The target is a HIRAN domain-containing protein from Marseilleviridae.

Target sequence: MDKVNSLLAKKKFGKAYALLRVGDVVVIQKKGEKFPEEETEIVLSKTEGKLTTFYGSMFGYLPRDTSEILRVVGHEENAEERFGFVLE

Starting minibinder sequence: MSRAERNLEVFKLALKLVDELKAKGPNARTLKGEYDDGNVSIEVEVEKDSNGDIKKVYVNVYPDGEVQSFYFEEESVKDLLKVAEKKVRKQ

Computed backbone of the complex, before any changes:
């Protein structure tokens, strides 16, 4: 967690991407806002330098670039099982 | 059929409905489908960008019980298929 956050702060996004894990809880900065808002999302997938995240407040599955991540703040075990299209 | 298999099939149906919406013209934004002999209904609604290309897809799933809703961006489809297929293999 501290190593990934150090790399993110230094804008070493390739190295940060390599250390990010499925289940990492990340703070995202919304782009294009005059007063940017932060939101928390969960890494669901890593593929070819890209991320897909889960936004639980709206049940959203969003493409993300590592440069949109401000910091990692936690980790959710079994994220794919718990958040990957759970229909009841 | 397992829950994971059902969820994958529902997602595939949503993608099929999105493809059908692409063919219906710029004003068509919603389409309904049925799965499991009509026991599951889904509705997709699309958000298009300024070029008319689909950017976001909202899905409502109407099984027995409460409506379940989710959305995704088209860029995430490959990743989401991968996650859904992986869950099927684990069951």
């Amino acid at each position: 967690m501290d190593k990934v956050n150090s790399l993110l702060a230094k804008k070493k996004f390739g190295k940060a991407y390599a250390l990010l894990r499925v289940g990492d809880v990340v703070v995202i900065q919304k782009k294009g806002e005059k007063f940017p808002e932060e939101e928390t999302e969960i890494v669901l997938s890593k593929t070819e330098g890209k991320l897909t995240t889960f936004y639980g407040s709206m049940f959203g599955y969003l493409p993300r670039d590592t440069s949109e991540i401000l910091r990692v703040v936690g980790h959710e075990e079994n994220a794919e099982e718990r958040f990957g299209f759970v229909l009841e | 059929m397992s829950r994971a298999e059902r969820n994958l099939e529902v997602f595939k149906l949503a993608l099929k409905l999105v493809d059908e919406l692409k063919a219906k013209g710029p004003n068509a934004r919603t389409l309904k489908g049925e799965y499991d002999d009509g026991n599951v209904s889904i509705e997709v609604e699309v958000e298009k960008d300024s070029n008319g290309d689909i950017k976001k897809v909202y899905v409502n799933v109407y099984p027995d019980g409460e409506v379940q809703s989710f959305y995704f961006e088209e860029e995430s489809v490959k990743d989401l298929l991968k996650v859904a297929e992986k869950k099927v293999r684990k069951q």

All structures and binding outcomes here are computed predictions, not measurements.

## Positions 11, 61 and 82

What happens if we swap the binder's phenylalanine 11 to histidine, valine 61 to alanine and lysine 82 to glutamate? The variant is predicted to diminish binding, so the starting design remains the parent sequence, our best so far. The original residues touch the target's Phe85, Leu87 and Thr47, respectively. The variant has no reliable placement on the target, and no single swap can be blamed.

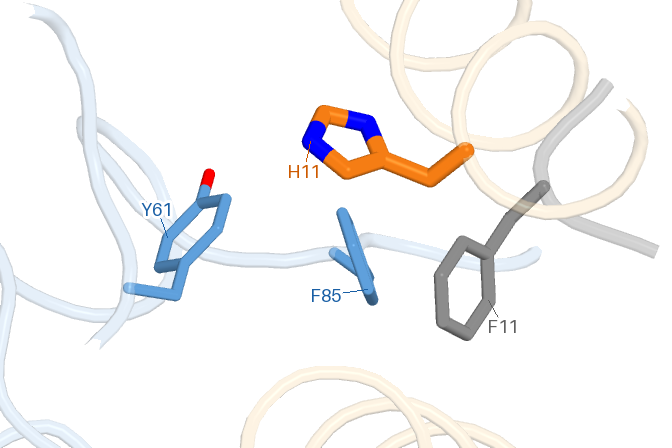
Phenylalanine 11 to histidine near the target's Tyr61 and Phe85, with the old side chain gray, the new one orange and target residues blue. The close-ups each come from a single predicted structure, whose polar contacts are dashed; only those that persist from model to model count as bonds in the text.

## Position 84

What about alanine 84 to methionine? Predicted binding stays about the same, and the swap is dropped. Both residues rest against the target's Phe85 from the binder's second helix, so the extra length finds no new partner.

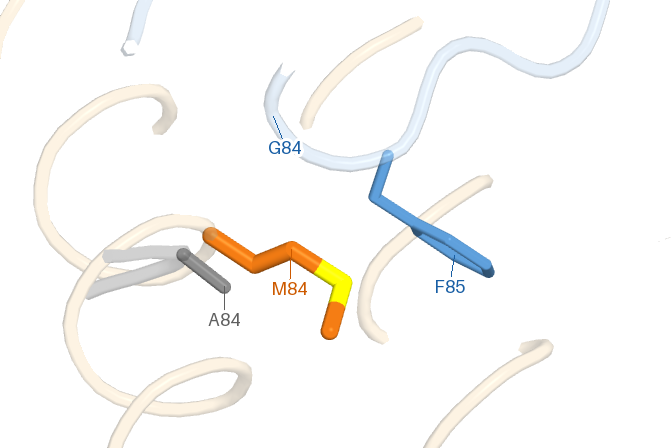
Alanine 84 to methionine, with the target's Gly84 and Phe85.

## Position 73

How does glutamate 73 to tyrosine fare? It is predicted to boost binding and joins the parent sequence. Either residue, on the binder's fourth strand, makes a backbone hydrogen bond with the target's Tyr61 and touches its Leu62 and Pro63. An uncharged ring may suit those nonpolar neighbors, but the contacts show no gain, and the binder's Asn7 and Val10 even stop packing against the target's Leu87.

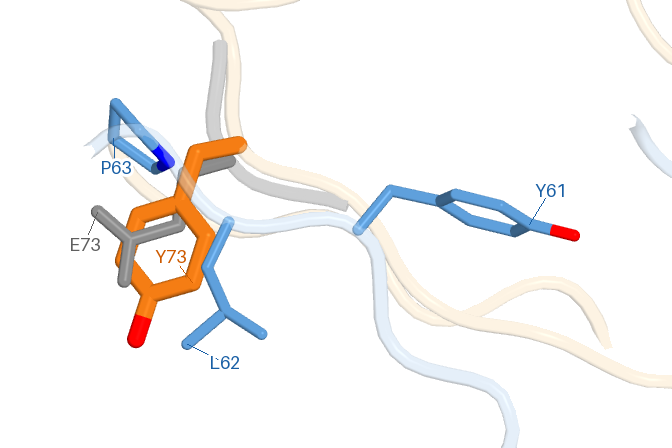
Glutamate 73 to tyrosine, with the target's Tyr61, Leu62 and Pro63.

## Positions 70, 80 and 83

What if we combine phenylalanine 70 to tyrosine, leucine 80 to phenylalanine and valine 83 to isoleucine? Together they are predicted to diminish binding sharply, and are discarded. In the parent sequence, Phe70 meets the target's Phe59, Tyr61 and Phe85, Leu80 meets its Thr52 and Tyr61, and Val83 only grazes the surface. Every swap adds bulk, so crowding is possible, but the modelled complex is too uncertain to tell.

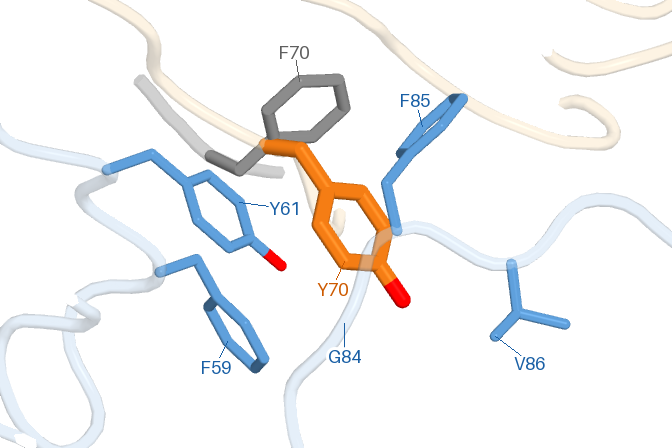
Phenylalanine 70 to tyrosine, with the target's Phe59, Tyr61, Gly84, Phe85 and Val86.

## Position 63

What does proline 63 to isoleucine do in the binder's third strand? It is predicted to boost binding, and we keep it. The proline has no consistent target contact, and isoleucine merely brushes the target's Glu88. Elsewhere, the binder's Arg3 gains a salt bridge to Glu88 and its Arg6 a hydrogen bond to the target's Leu87 backbone. The benefit may be indirect, since isoleucine suits a strand better than proline does.

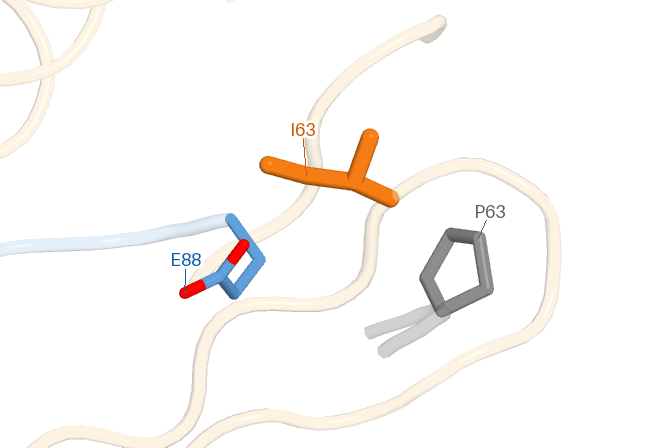
Proline 63 to isoleucine, with the target's Glu88.

## Position 83

And valine 83 to isoleucine by itself? This swap is predicted to boost binding and is carried forward. Valine touches the target's Gly84, while isoleucine also reaches its Leu44, plausibly filling a small hydrophobic gap. A useful swap can thus hide in an unfavorable combination.

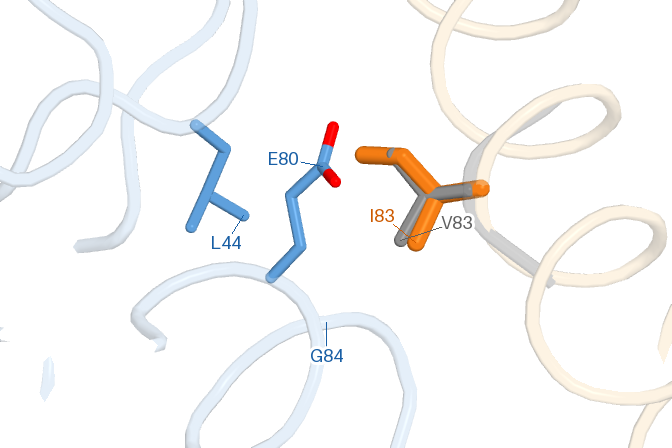
Valine 83 to isoleucine, with the target's Leu44, Glu80 and Gly84.

## Positions 7, 72 and 73

What comes of asparagine 7 to glutamine, phenylalanine 72 to isoleucine and tyrosine 73 to histidine? The trio is predicted to boost binding and enters the parent sequence. Gln7 keeps a hydrogen bond to the target's Leu87 backbone while trading contact with Phe85 for Val86. Ile72 sits against the target's Tyr61, which phenylalanine only skimmed. His73 retains the backbone bond to Tyr61 but loses the target's Leu62. The credit cannot be divided among them.

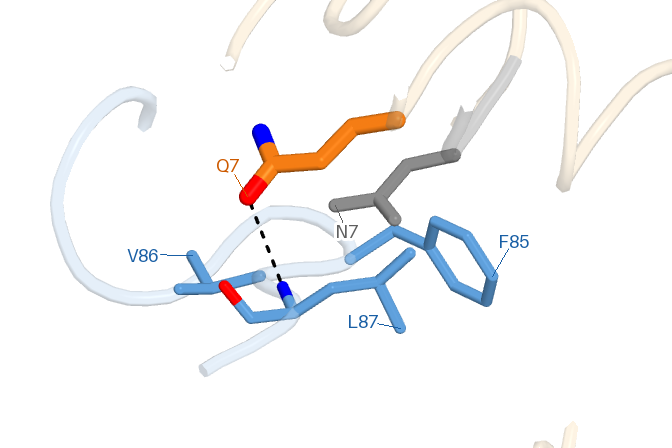
Asparagine 7 to glutamine, with the target's Phe85, Val86 and Leu87.

## Position 69

Does serine 69 to histidine matter? Predicted binding is essentially unchanged, so serine stays. Both residues hardly reach the target's Met58 and Phe59, suggesting that this position contributes little.

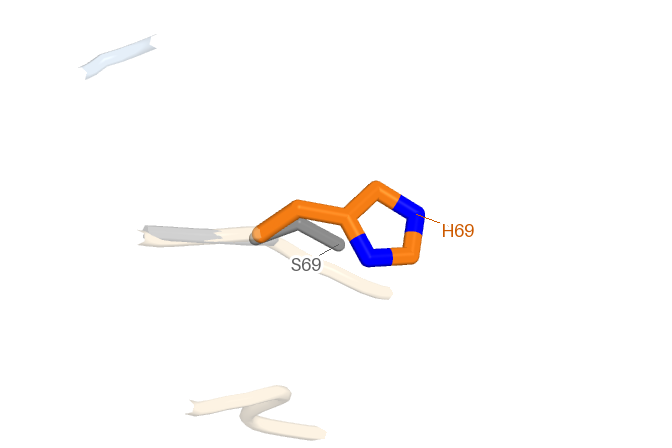
Serine 69 to histidine, with no target residue close enough to draw.

## Histidine at position 11

How does phenylalanine 11 to histidine do alone? It is predicted to diminish binding greatly and is set aside. Phe11, on the binder's first helix, lies against the target's Phe85, whereas the variant yields no trustworthy complex. A smaller, polar ring is probably a poor substitute at this greasy contact.

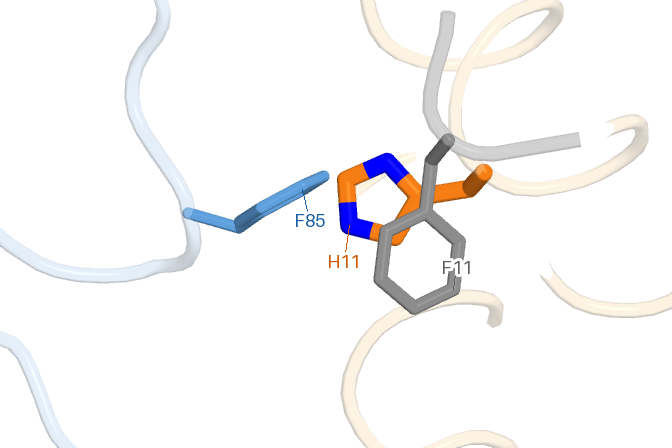
Phenylalanine 11 to histidine, with the target's Phe85.

## Glutamine at position 11

What about phenylalanine 11 to glutamine? Again the swap is predicted to diminish binding steeply, so Phe11 stays. Glutamine still touches the target's Phe85, though the binder's Gln68 loses a hydrogen bond to the target's Val86 backbone. Both replacements suggest that this site needs a large nonpolar surface.

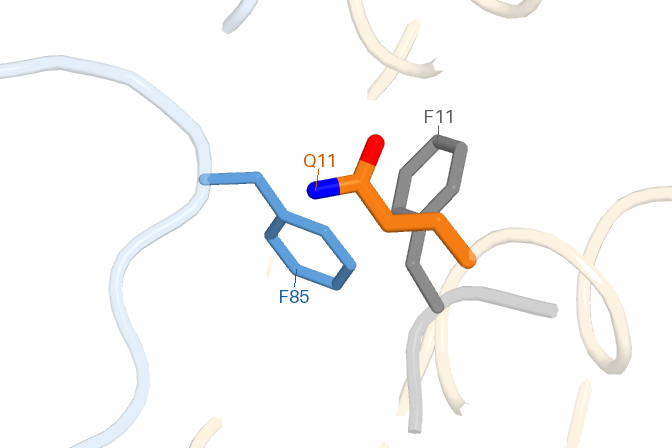
Phenylalanine 11 to glutamine, with the target's Phe85.

## Positions 7, 68 and 70

What follows from glutamine 7 to asparagine, glutamine 68 to isoleucine and phenylalanine 70 to methionine? The set is predicted to diminish binding and is dropped. Ile68 reaches the target's Phe59 but cannot make glutamine's hydrogen bonds to the Val86 and Glu88 backbone. Met70 trades the target's Leu87 for Phe59, and Asn7 keeps only its packing against Leu87. The lost hydrogen bonds may matter, though no swap is isolated.

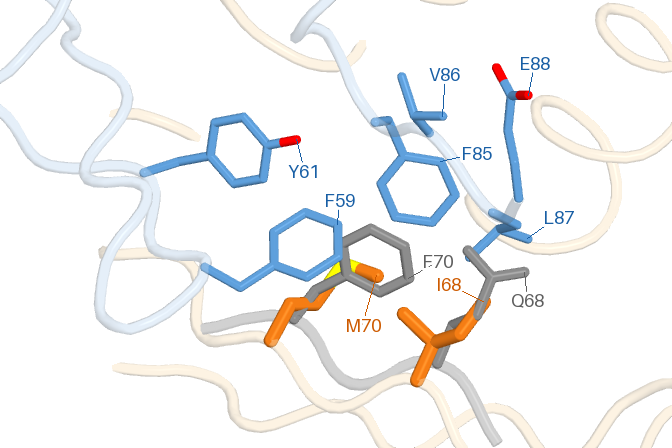
Glutamine 68 to isoleucine and phenylalanine 70 to methionine, with the target's Phe59, Tyr61 and Phe85 through Glu88.

## Positions 7 and 87

Suppose glutamine 7 to asparagine comes with lysine 87 to leucine? The pair is predicted to boost binding, and both are kept. This time Asn7 preserves all of glutamine's contacts. The binder's new Leu87 gives up lysine's hydrogen bonds to the target's Glu80, Glu81 and Gly84 backbone but still leans on Glu81. Nearby gains may help: the binder's Ile63 now touches the target's Leu87, and its Phe70 the target's Tyr61. Which swap is responsible is unclear.

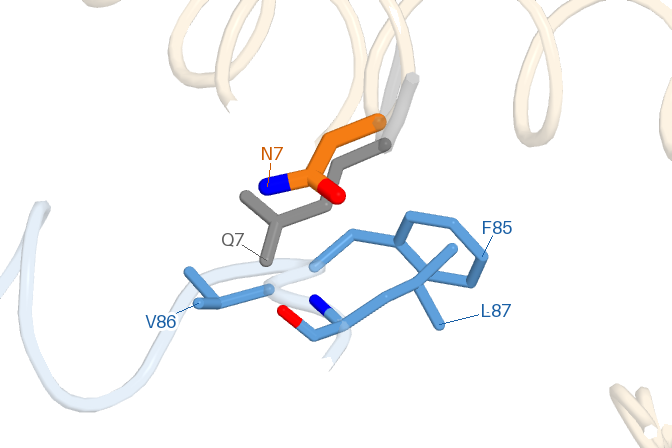
Glutamine 7 to asparagine, with the target's Phe85, Val86 and Leu87.

## Position 80

What does leucine 80 to phenylalanine do on its own? It is predicted to diminish binding severely, so leucine remains. Leu80 nestles against the target's Tyr61, Gly84 and Phe85, and a rigid ring may not fit there. As in the earlier variant carrying Phe80, no dependable binding arrangement emerges.

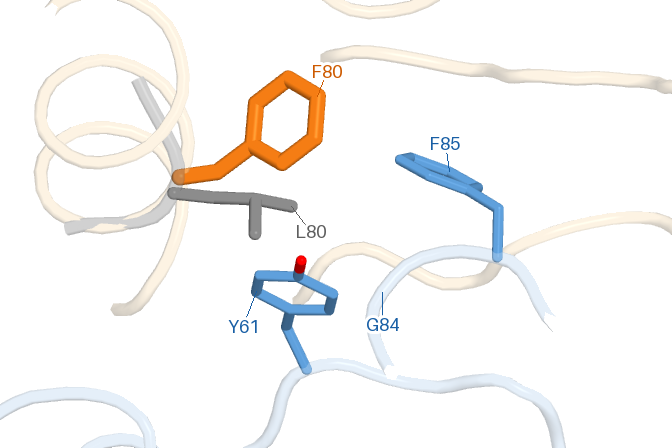
Leucine 80 to phenylalanine, with the target's Tyr61, Gly84 and Phe85.

## Positions 68, 70 and 83

How about glutamine 68 to leucine, phenylalanine 70 to methionine and isoleucine 83 to leucine? The combination is predicted to diminish binding by a wide margin and is discarded. Leu68 forfeits the hydrogen bonds to the target's backbone, Met70 loses the target's Leu87, and Leu83 loses its Leu44. Any of these losses could contribute.

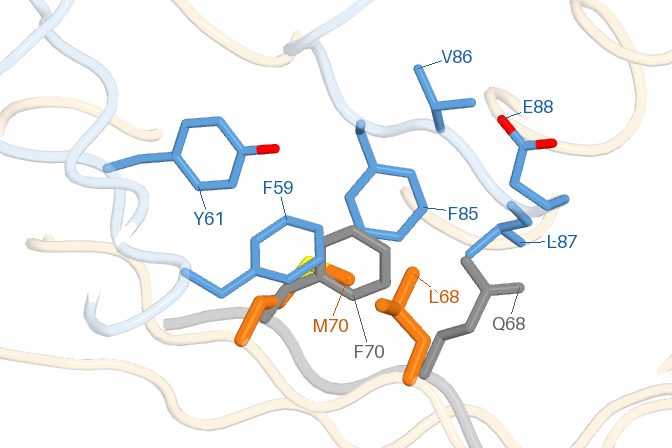
Phenylalanine 70 to methionine and glutamine 68 to leucine, with the target's Phe59, Tyr61 and Phe85 through Glu88.

## Position 7

What if we swap asparagine 7 to isoleucine? This is predicted to diminish binding dramatically, and Asn7 stays. Isoleucine touches the target's Phe85 and Leu87, but lacks the amide that lets asparagine or glutamine bond to the Leu87 backbone. Added hydrophobic surface apparently cannot make up for it.

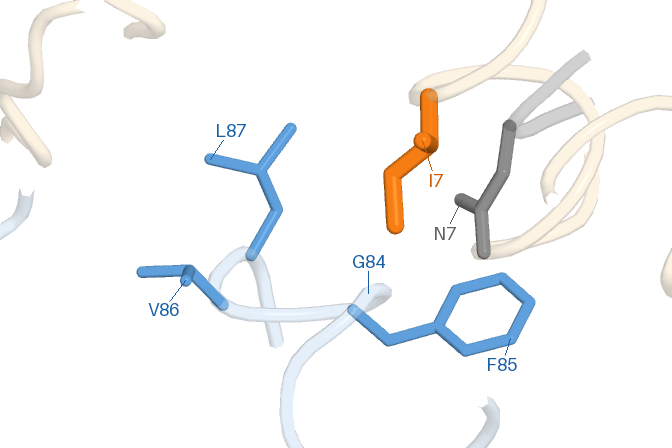
Asparagine 7 to isoleucine, with the target's Gly84 through Leu87.

## Position 68

What does glutamine 68 to valine change? It is predicted to diminish binding and is not kept. Glutamine lies along the target's Leu87 and Glu88 and hydrogen-bonds to the Val86 and Glu88 backbone, while valine scarcely reaches this loop. As with isoleucine and leucine, the missing polar tip is a likely cause.

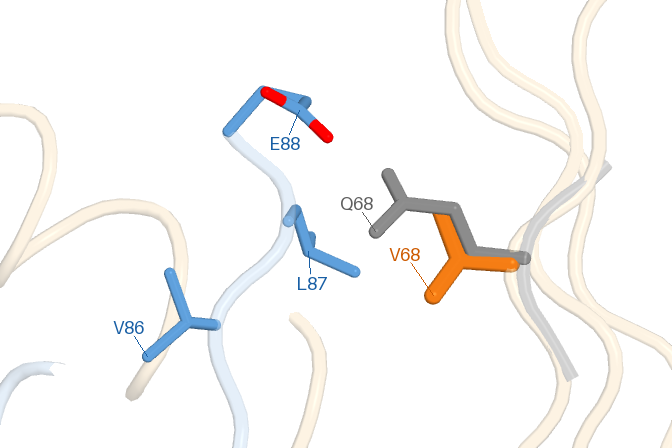
Glutamine 68 to valine, with the target's Val86, Leu87 and Glu88.

## What this target wants

The best design carries Ile63, Ile72, His73, Ile83 and Leu87. It has a confidently modelled interface and is predicted to bind far better than the start.

Final sequence: MSRAERNLEVFKLALKLVDELKAKGPNARTLKGEYDDGNVSIEVEVEKDSNGDIKKVYVNVYIDGEVQSFYIHEESVKDLLKIAEKLVRKQ

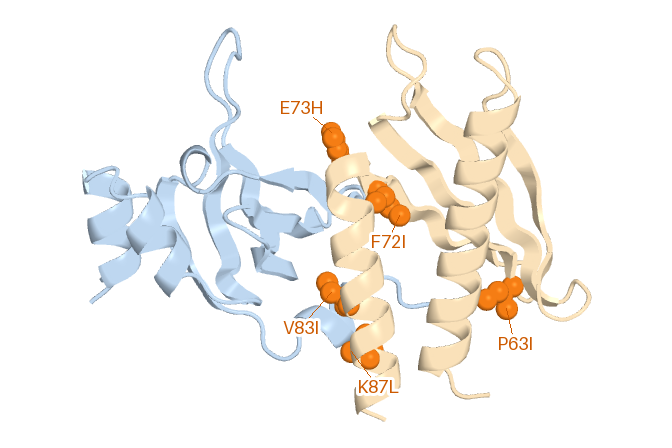
The final complex, with the target pale blue, the binder pale orange and side chains that differ from the start as orange spheres.

The predictions favor a binder whose Tyr71 and His73 pair backbone to backbone with the target's strand at Phe59 and Tyr61. Around the target's Tyr61 and Phe85, they favor well-fitted nonpolar side chains: Phe11, Leu80 and probably Phe70, which is never swapped alone. Isoleucine suits binder position 83, where it reaches the target's Leu44, and strand position 63.

Along the target's Val86 to Glu88 loop, the predictions favor amides that bond to the backbone: asparagine or glutamine at binder position 7, and glutamine at 68. They argue against aliphatic replacements for those amides, polar residues at 11 and phenylalanine at 80, while the larger side chains tried at 69 and 84 add little.